# Tuning an antibody Fv against a bacterial toxin

The target was a toxin from Alphaproteobacteria: MAEYRLSERTRADLIDIYDFTESRFGKYQAEAYYAGLIRSFGLLADFPLIGQQVDELAAGYRRFRFQSHLIFYTVQPDHVEIRAILHGAQDIRPQLFD

The starting antibody Fv, numbered sequentially along each chain: VH: EVQLVESGGGLVQPGGSLRLSCAASGFTISKYDMSWVRQAPGKGLEWVSLIFKSGYNKYYADSVKGRFTISRDNSKNTLYLQMNSLRAEDTAVYYCAREERLEDKSGFGVWGQGTLVTVSS VL: DIQMTQSPSSLSASVGDRVTITCQASQDVKKILNWYQQKPGKAPKLLIYDASKLHTGVPSRFSGSGSGTDFTFTISSLQPEDIATYYCQQGSAFPFTFGQGTKVEIK

In silico complex, binder last:
């Protein structure tokens, strides 16, 4: 079975996204958005090469868009590692991936 | 009780750098999203930057992207704004502000007094 | 970016008058619209959040209404201490943006 794993940074990103979404749009929207992110991780596990290569930001990284957010991940031998979830409006630079 | 106090403003030449500090007391900044908002003399308010409570997620106005960096030090209960490549249009009073976060609340409910940054030859 | 436009830019009114300020967003901001009061030389204070909800400790003469793109802020009976500039601000999308402000003076 295809697997995904979340970095510590990604777990913090999920909390930030949930809290922001809940405060602005309510609990139902926050839960729906969170579920959509989780489904995207499953999709990336099933199709590891579907995201765009972004080696210029960080070597070996791929990017996949879910609505307003970009999911950054790396492909490992037996899973995908979800490295960060960044809002598209952020200033996304290589220094974010150190 | 709840208070934010900015410091680090002053006179600086174009192209220079300055670091603003915002010391919080009466609450723990690690539980809140924090922003910088500025106001040029005689002008309105302009949102500058926000950092989420995790410290990882940061947002900037287009006018400051690439030049300003927001950060926090939770052990010092302090928010920072590093300003590089300063321009005359960055002249403003800089406020730090706390986003109100209880169920269903939003908006900037706690503000500091502001610190003046003047960028002039 | 979502542009916020306030009307009027300034107004003069007598104590006891009803004062109305409008704010128009260039895009739908739902109800994520806040109102601030700023007195000269002071930091802004939050009055209204989410279009119509009073922030803690705000007198009930202040109110707000609207959703989407058109919002109204009202002072039901203007008091001398209400001399200030008032700003709307959307928090729906980054970058957050403020209206240009409305200066309220006493005749």

All structures and binding outcomes here were computed, and none was measured experimentally.

## 1. Light-chain F96N

On a quick pass, F96N seemed neutral for predicted binding, and the starting sequence remained the working design. Light-chain Phe96, in CDR-L3, had rested against target Phe20, whereas asparagine only grazed target Arg24. That ring contact appeared dispensable, perhaps because heavy-chain Phe52 and light-chain Phe94 also covered Phe20.

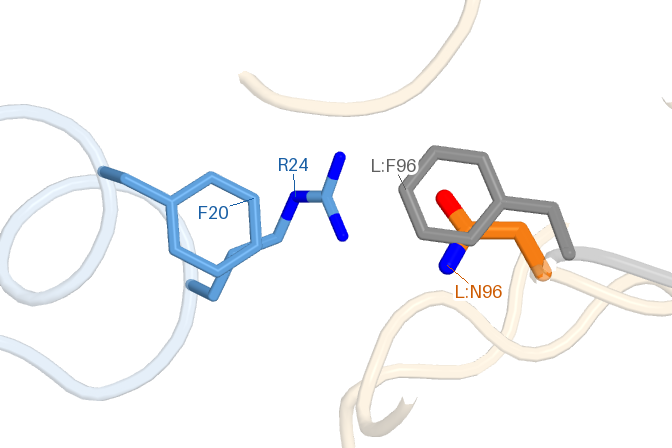
Light-chain F96N near target Phe20 and Arg24, with the old side chain gray, the new one orange and target residues blue. These views use one predicted model apiece and draw its polar contacts as dashes; a bond that most other predictions lack is treated as absent in the text.

## 2. Heavy-chain S106A+G107A

The S106A+G107A variant was predicted to bind more tightly and became the working design. In heavy-chain CDR-H3, Ser106 had brushed target Arg24, and Ala106 brushed Ser23 as well. Position 107 made no lasting contact either way.

Elsewhere, light-chain Ile32 reached target Phe25, and heavy-chain Asp104 approached the like-charged target Glu22, but both shifts had also accompanied the neutral first trial. The alanines may have steadied the loop, though the contacts did not explain the gain.

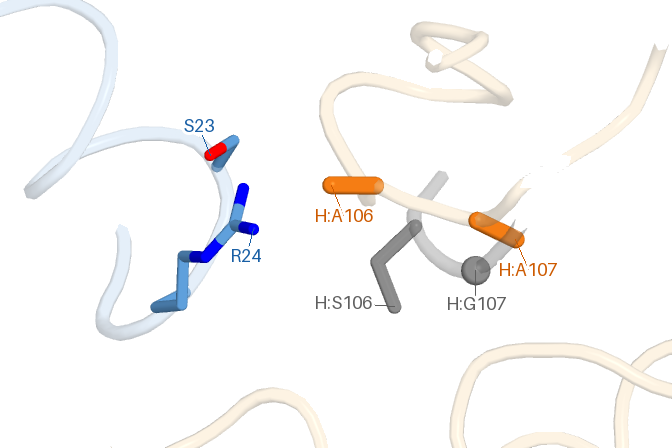
Heavy-chain S106A+G107A near target Ser23 and Arg24.

## 3. Heavy-chain F52M+S54K and light-chain I32L

Introducing F52M+S54K+I32L loosened predicted binding, so the set was dropped. In CDR-H2, heavy-chain Met52 kept phenylalanine's contacts with target Asp16 and Phe20. In CDR-L1, light-chain Leu32 kept isoleucine's contacts with target Arg24 and Phe25.

Heavy-chain Lys54 lay against target Ala12, Ile15 and Asp16, with a backbone hydrogen bond to Asp16, but serine's side-chain bond to that residue was gone. A small hydroxyl may have suited this spot better, although the substitution was not tested alone.

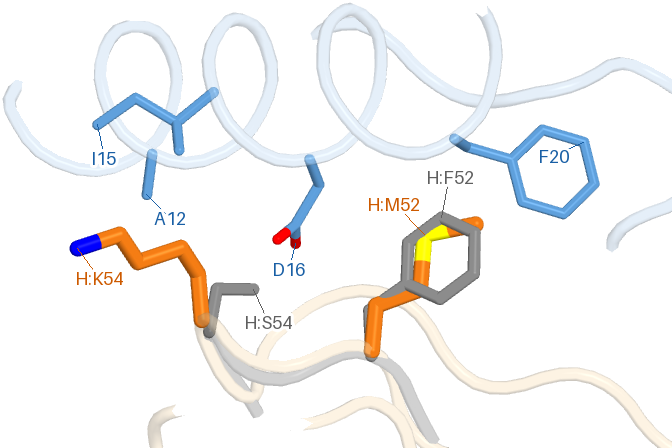
Heavy-chain S54K+F52M with target Ala12, Ile15, Asp16 and Phe20.

## 4. Heavy-chain K58T+A106Q and light-chain F96Q

In models of the complex, K58T+A106Q+F96Q bound far less favorably than the working design and was discarded. Heavy-chain position 58 only skimmed target Gln90 as either residue, while heavy-chain Gln106 pressed against target Arg24, which alanine had merely brushed.

Light-chain Gln96 gave up target Phe20, and light-chain Ile32 lost target Phe25. Since removing the same ring had been tolerated in trial 1, crowding by Gln106 was a plausible but unproven cause.

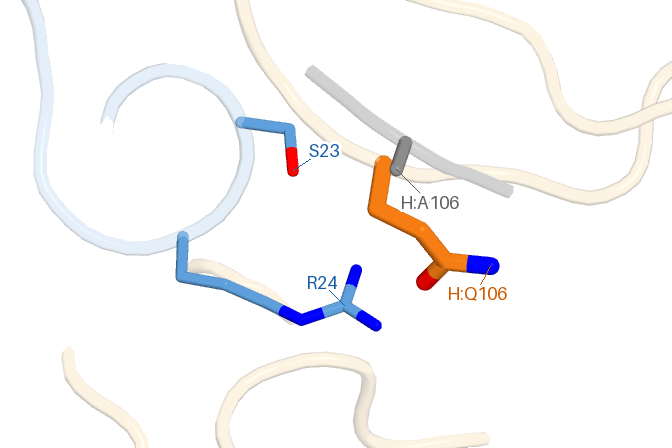
Heavy-chain A106Q beside target Ser23 and Arg24.

## 5. Heavy-chain Y59L+R101H

At a glance, Y59L+R101H seemed to hurt predicted binding, and it was not kept. Heavy-chain Tyr59, in CDR-H2, had lain against target His87 and Gln90 and hydrogen-bonded to the latter. Leucine preserved the packing and added target Ala89, but had no hydroxyl for the bond.

In CDR-H3, heavy-chain His101 still touched target Ser23 but lost arginine's salt bridge to target Glu22. Either missing polar interaction could have mattered.

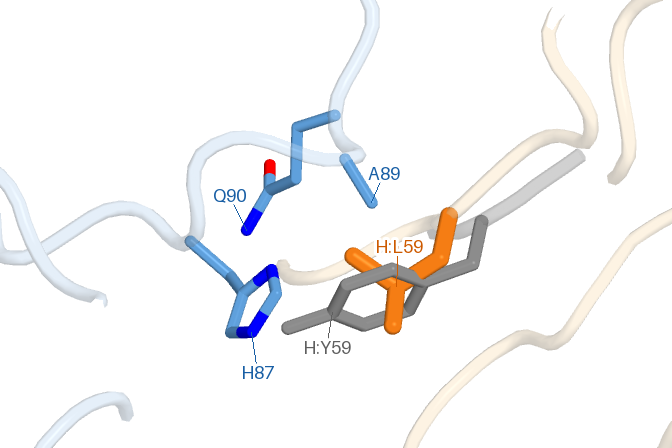
Heavy-chain Y59L with target His87, Ala89 and Gln90.

## 6. Light-chain F94Y

The F94Y variant was computed to bind less tightly than the working design and was set aside. Light-chain Phe94, in CDR-L3, had sat against target Phe20. Tyrosine held that contact and also reached target His87 and Ala89. Its hydroxyl gained no hydrogen bond to the target, so the cost may have come from partly burying a polar group without a partner.

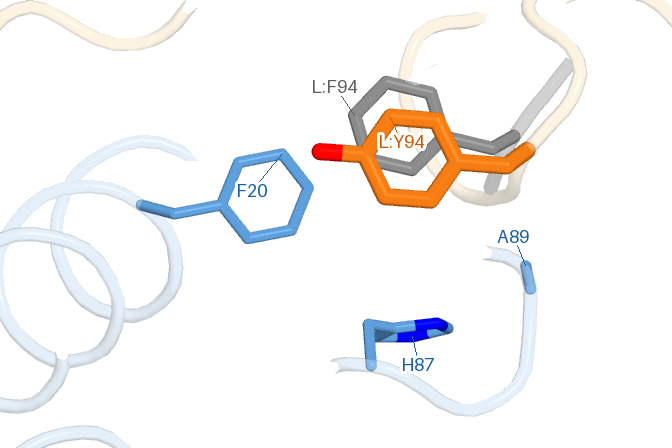
Light-chain F94Y with target Phe20, His87 and Ala89.

## 7. Heavy-chain Y56S+R101N

With Y56S+R101N introduced, predicted binding became far looser, and the pair was rejected. Heavy-chain Tyr56, in CDR-H2, had covered target Arg9 and Ala12, while heavy-chain Arg101 had paired with target Glu22. The variant could not be placed reliably on the target, leaving its contacts unknown. Shortening both side chains plausibly removed too much support.

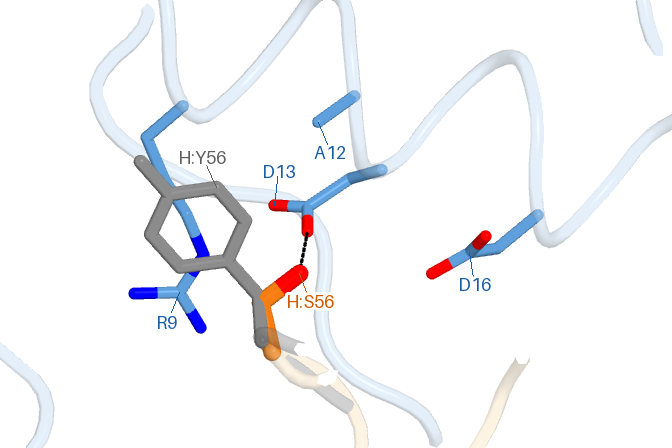
Heavy-chain Y56S with target Arg9, Ala12, Asp13 and Asp16.

## 8. Light-chain I32V

In the modelled complex, I32V bound more favorably, and it joined the two alanines in the working design. Light-chain Ile32 had touched target Arg24 and Phe25. Valine, one carbon smaller, kept Arg24, while light-chain Ser92 settled against Phe25. The trim may have let the neighboring loop fit more closely around the end of the target helix.

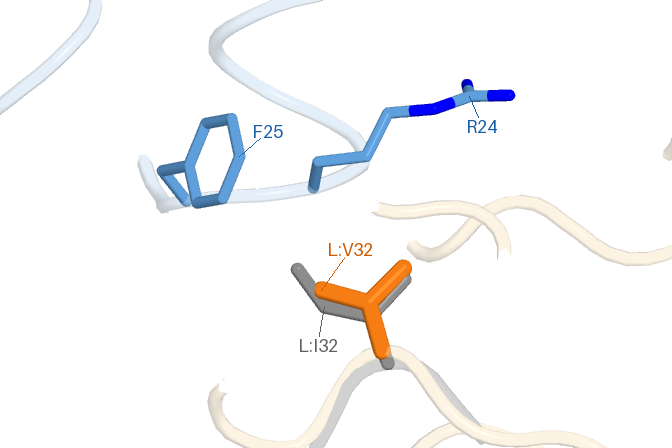
Light-chain I32V beside target Arg24 and Phe25.

## 9. Heavy-chain Y56F+Y59N+K105E

A quick look at Y56F+Y59N+K105E showed a large loss in predicted binding, so the working design stood. Heavy-chain Phe56 retained the contacts with target Arg9 and Ala12, and heavy-chain position 105 stayed at the fringe of the interface.

Heavy-chain Asn59, however, lost hold of target His87 and Gln90. The hydrogen bond from heavy-chain Asn57 to Gln90 also vanished, as did a backbone bond between heavy-chain Ala106 and target Ser23. Losing Tyr59 looked the likeliest cause, though adding an acid near target Glu22 may have contributed.

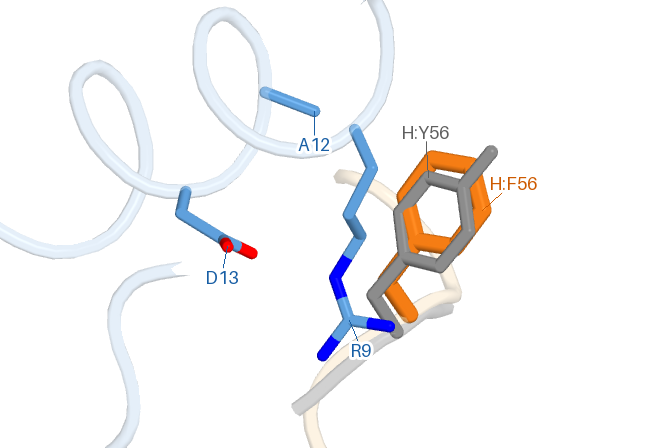
Heavy-chain Y56F with target Arg9, Ala12 and Asp13.

## 10. Light-chain F94Y

Tried now alongside light-chain Val32, F94Y was again predicted to bind less tightly than the working design and was left out. Tyrosine once more added target His87 and Ala89 to the Phe20 contact. The repeat suggested that this site preferred a purely hydrophobic ring, even one touching less of the target.

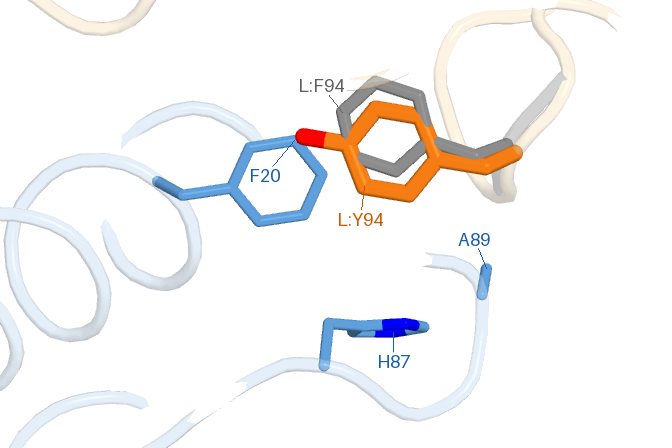
Light-chain F94Y near target Phe20, His87 and Ala89.

## 11. Heavy-chain K105Y

Introducing K105Y gave looser predicted binding, and lysine stayed. Heavy-chain Lys105, in CDR-H3, had lightly touched target Glu22, Ser23 and Gly26, while tyrosine made a backbone-to-backbone hydrogen bond with Ser23. A positive charge near Glu22 may have been useful even without a salt bridge, which would also fit trial 9.

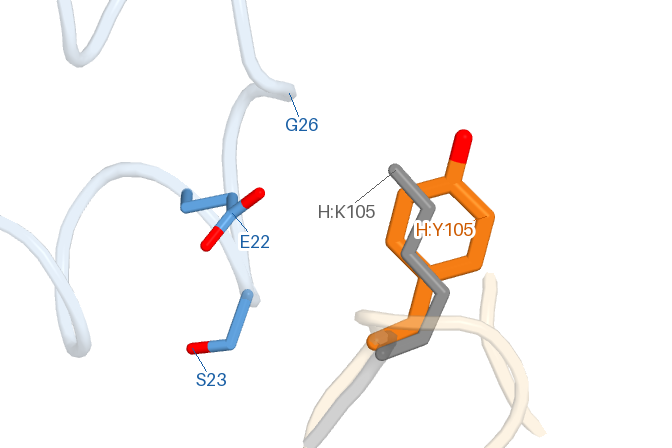
Heavy-chain K105Y with target Glu22, Ser23 and Gly26.

## 12. Heavy-chain Y59L

Modelled on its own, Y59L bound less favorably than the working design and was dropped. As in trial 5, leucine lay against target His87, Ala89 and Gln90 without tyrosine's hydrogen bond to Gln90. Heavy-chain Tyr60 gained a backbone bond to target Ala89 and contact with target Asp91, apparently too little to replace the lost ring and hydroxyl.

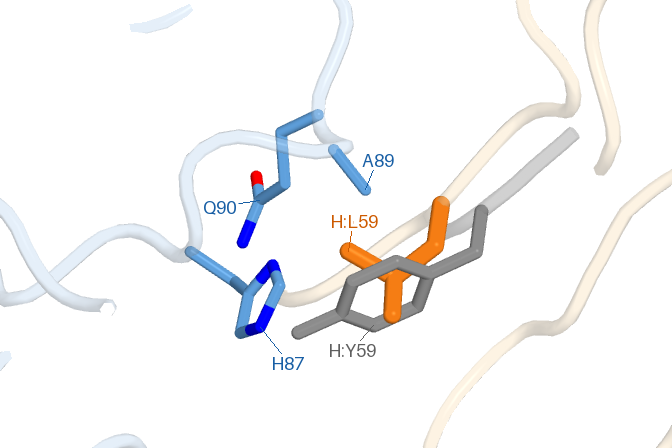
Heavy-chain Y59L beside target His87, Ala89 and Gln90.

## 13. Heavy-chain Y56I+Y59K

On a quick pass, Y56I+Y59K seemed to hurt predicted binding badly, and neither substitution was kept. Heavy-chain Ile56 held target Arg9 but lost Ala12, and heavy-chain Lys59 scarcely reached target His87 and Gln90.

Hydrogen bonds from heavy-chain Asn57 to target Gln90 and from heavy-chain Lys65 to the backbone of target Ala89 also disappeared. Together with trial 9, this suggested that packing at position 59 helped hold its neighbors in place.

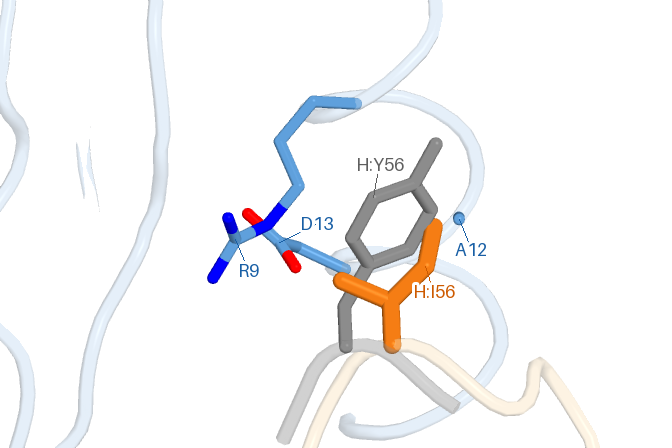
Heavy-chain Y56I with target Arg9, Ala12 and Asp13.

## 14. Heavy-chain F52M+D104G and light-chain G91D

The F52M+D104G+G91D variant was predicted to bind more tightly and became the working design. Light-chain Asp91, in CDR-L3, kept glycine's backbone hydrogen bond to target Arg24 and added a salt bridge to it. Heavy-chain Gly104 removed the negative charge beside target Glu22.

Heavy-chain Met52 covered target Asp16 and Phe20 as phenylalanine had, and heavy-chain Ser54 regained a backbone bond to Asp16. Better charge matching was a reasonable explanation, but no single substitution could be credited.

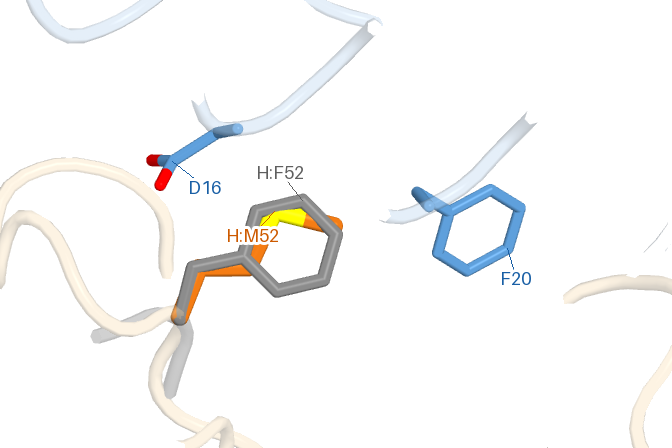
Heavy-chain F52M with target Asp16 and Phe20.

## 15. Heavy-chain L102Y

When L102Y was introduced, predicted binding held steady, and the working design was unchanged. Heavy-chain Leu102, in CDR-H3, had no consistent contact with the target, and tyrosine only grazed target Ser23. The position probably lay too far out for a ring to matter.

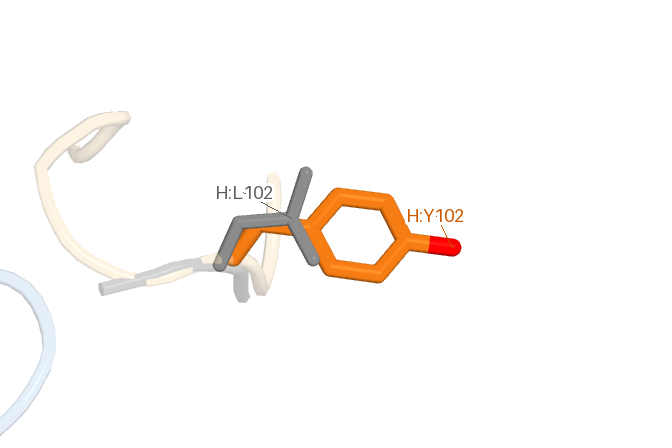
Heavy-chain L102Y, with no target residue close enough to draw.

## What this target wanted from a binder

The best design came from trial 14 and carried heavy-chain F52M+D104G+S106A+G107A with light-chain I32V+G91D. It was predicted to bind far better than the start, with a confidently modelled interface.

Its sequence was: VH: EVQLVESGGGLVQPGGSLRLSCAASGFTISKYDMSWVRQAPGKGLEWVSLIMKSGYNKYYADSVKGRFTISRDNSKNTLYLQMNSLRAEDTAVYYCAREERLEGKAAFGVWGQGTLVTVSS VL: DIQMTQSPSSLSASVGDRVTITCQASQDVKKVLNWYQQKPGKAPKLLIYDASKLHTGVPSRFSGSGSGTDFTFTISSLQPEDIATYYCQQDSAFPFTFGQGTKVEIK

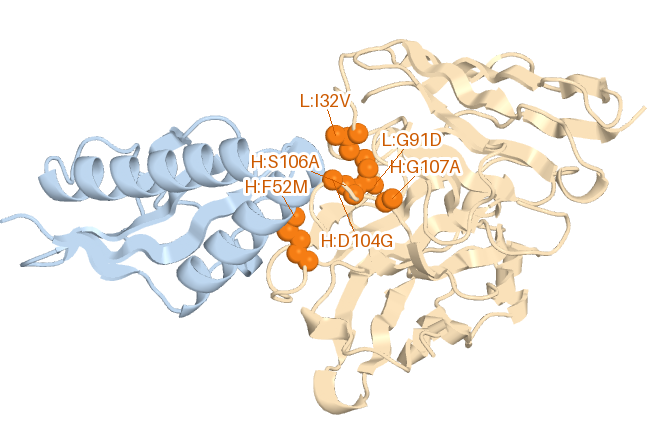
The whole final complex, with the target pale blue, the binder pale orange and side chains that differ from the start as orange spheres.

Along the target helix, the predictions favored designs with an aromatic ring at heavy-chain 56 over Arg9 and Ala12, small hydrogen-bonding residues at heavy-chain 54 and 57 facing Asp16, and heavy-chain Lys53 opposite Asp19. Target Phe20 suited hydrophobic cover from methionine or phenylalanine at heavy-chain 52 and phenylalanine at light-chain 94. At target His87 and Gln90, heavy-chain Tyr59 supplied both packing and a hydrogen bond, and every variant replacing it fared worse.

Around target Arg24 and Phe25, the favored arrangement combined the acids of heavy-chain Glu99 and light-chain Asp91, both paired with Arg24, with a compact valine at light-chain 32. Nearby, it had small, uncharged residues at heavy-chain 104, 106 and 107. The predictions argued against adding a hydroxyl at light-chain 94 or replacing heavy-chain Lys105 with tyrosine. Less certainly, because the substitutions came in groups, they discouraged acids near target Glu22, long side chains at heavy-chain 54 or 106, and giving up heavy-chain Arg101.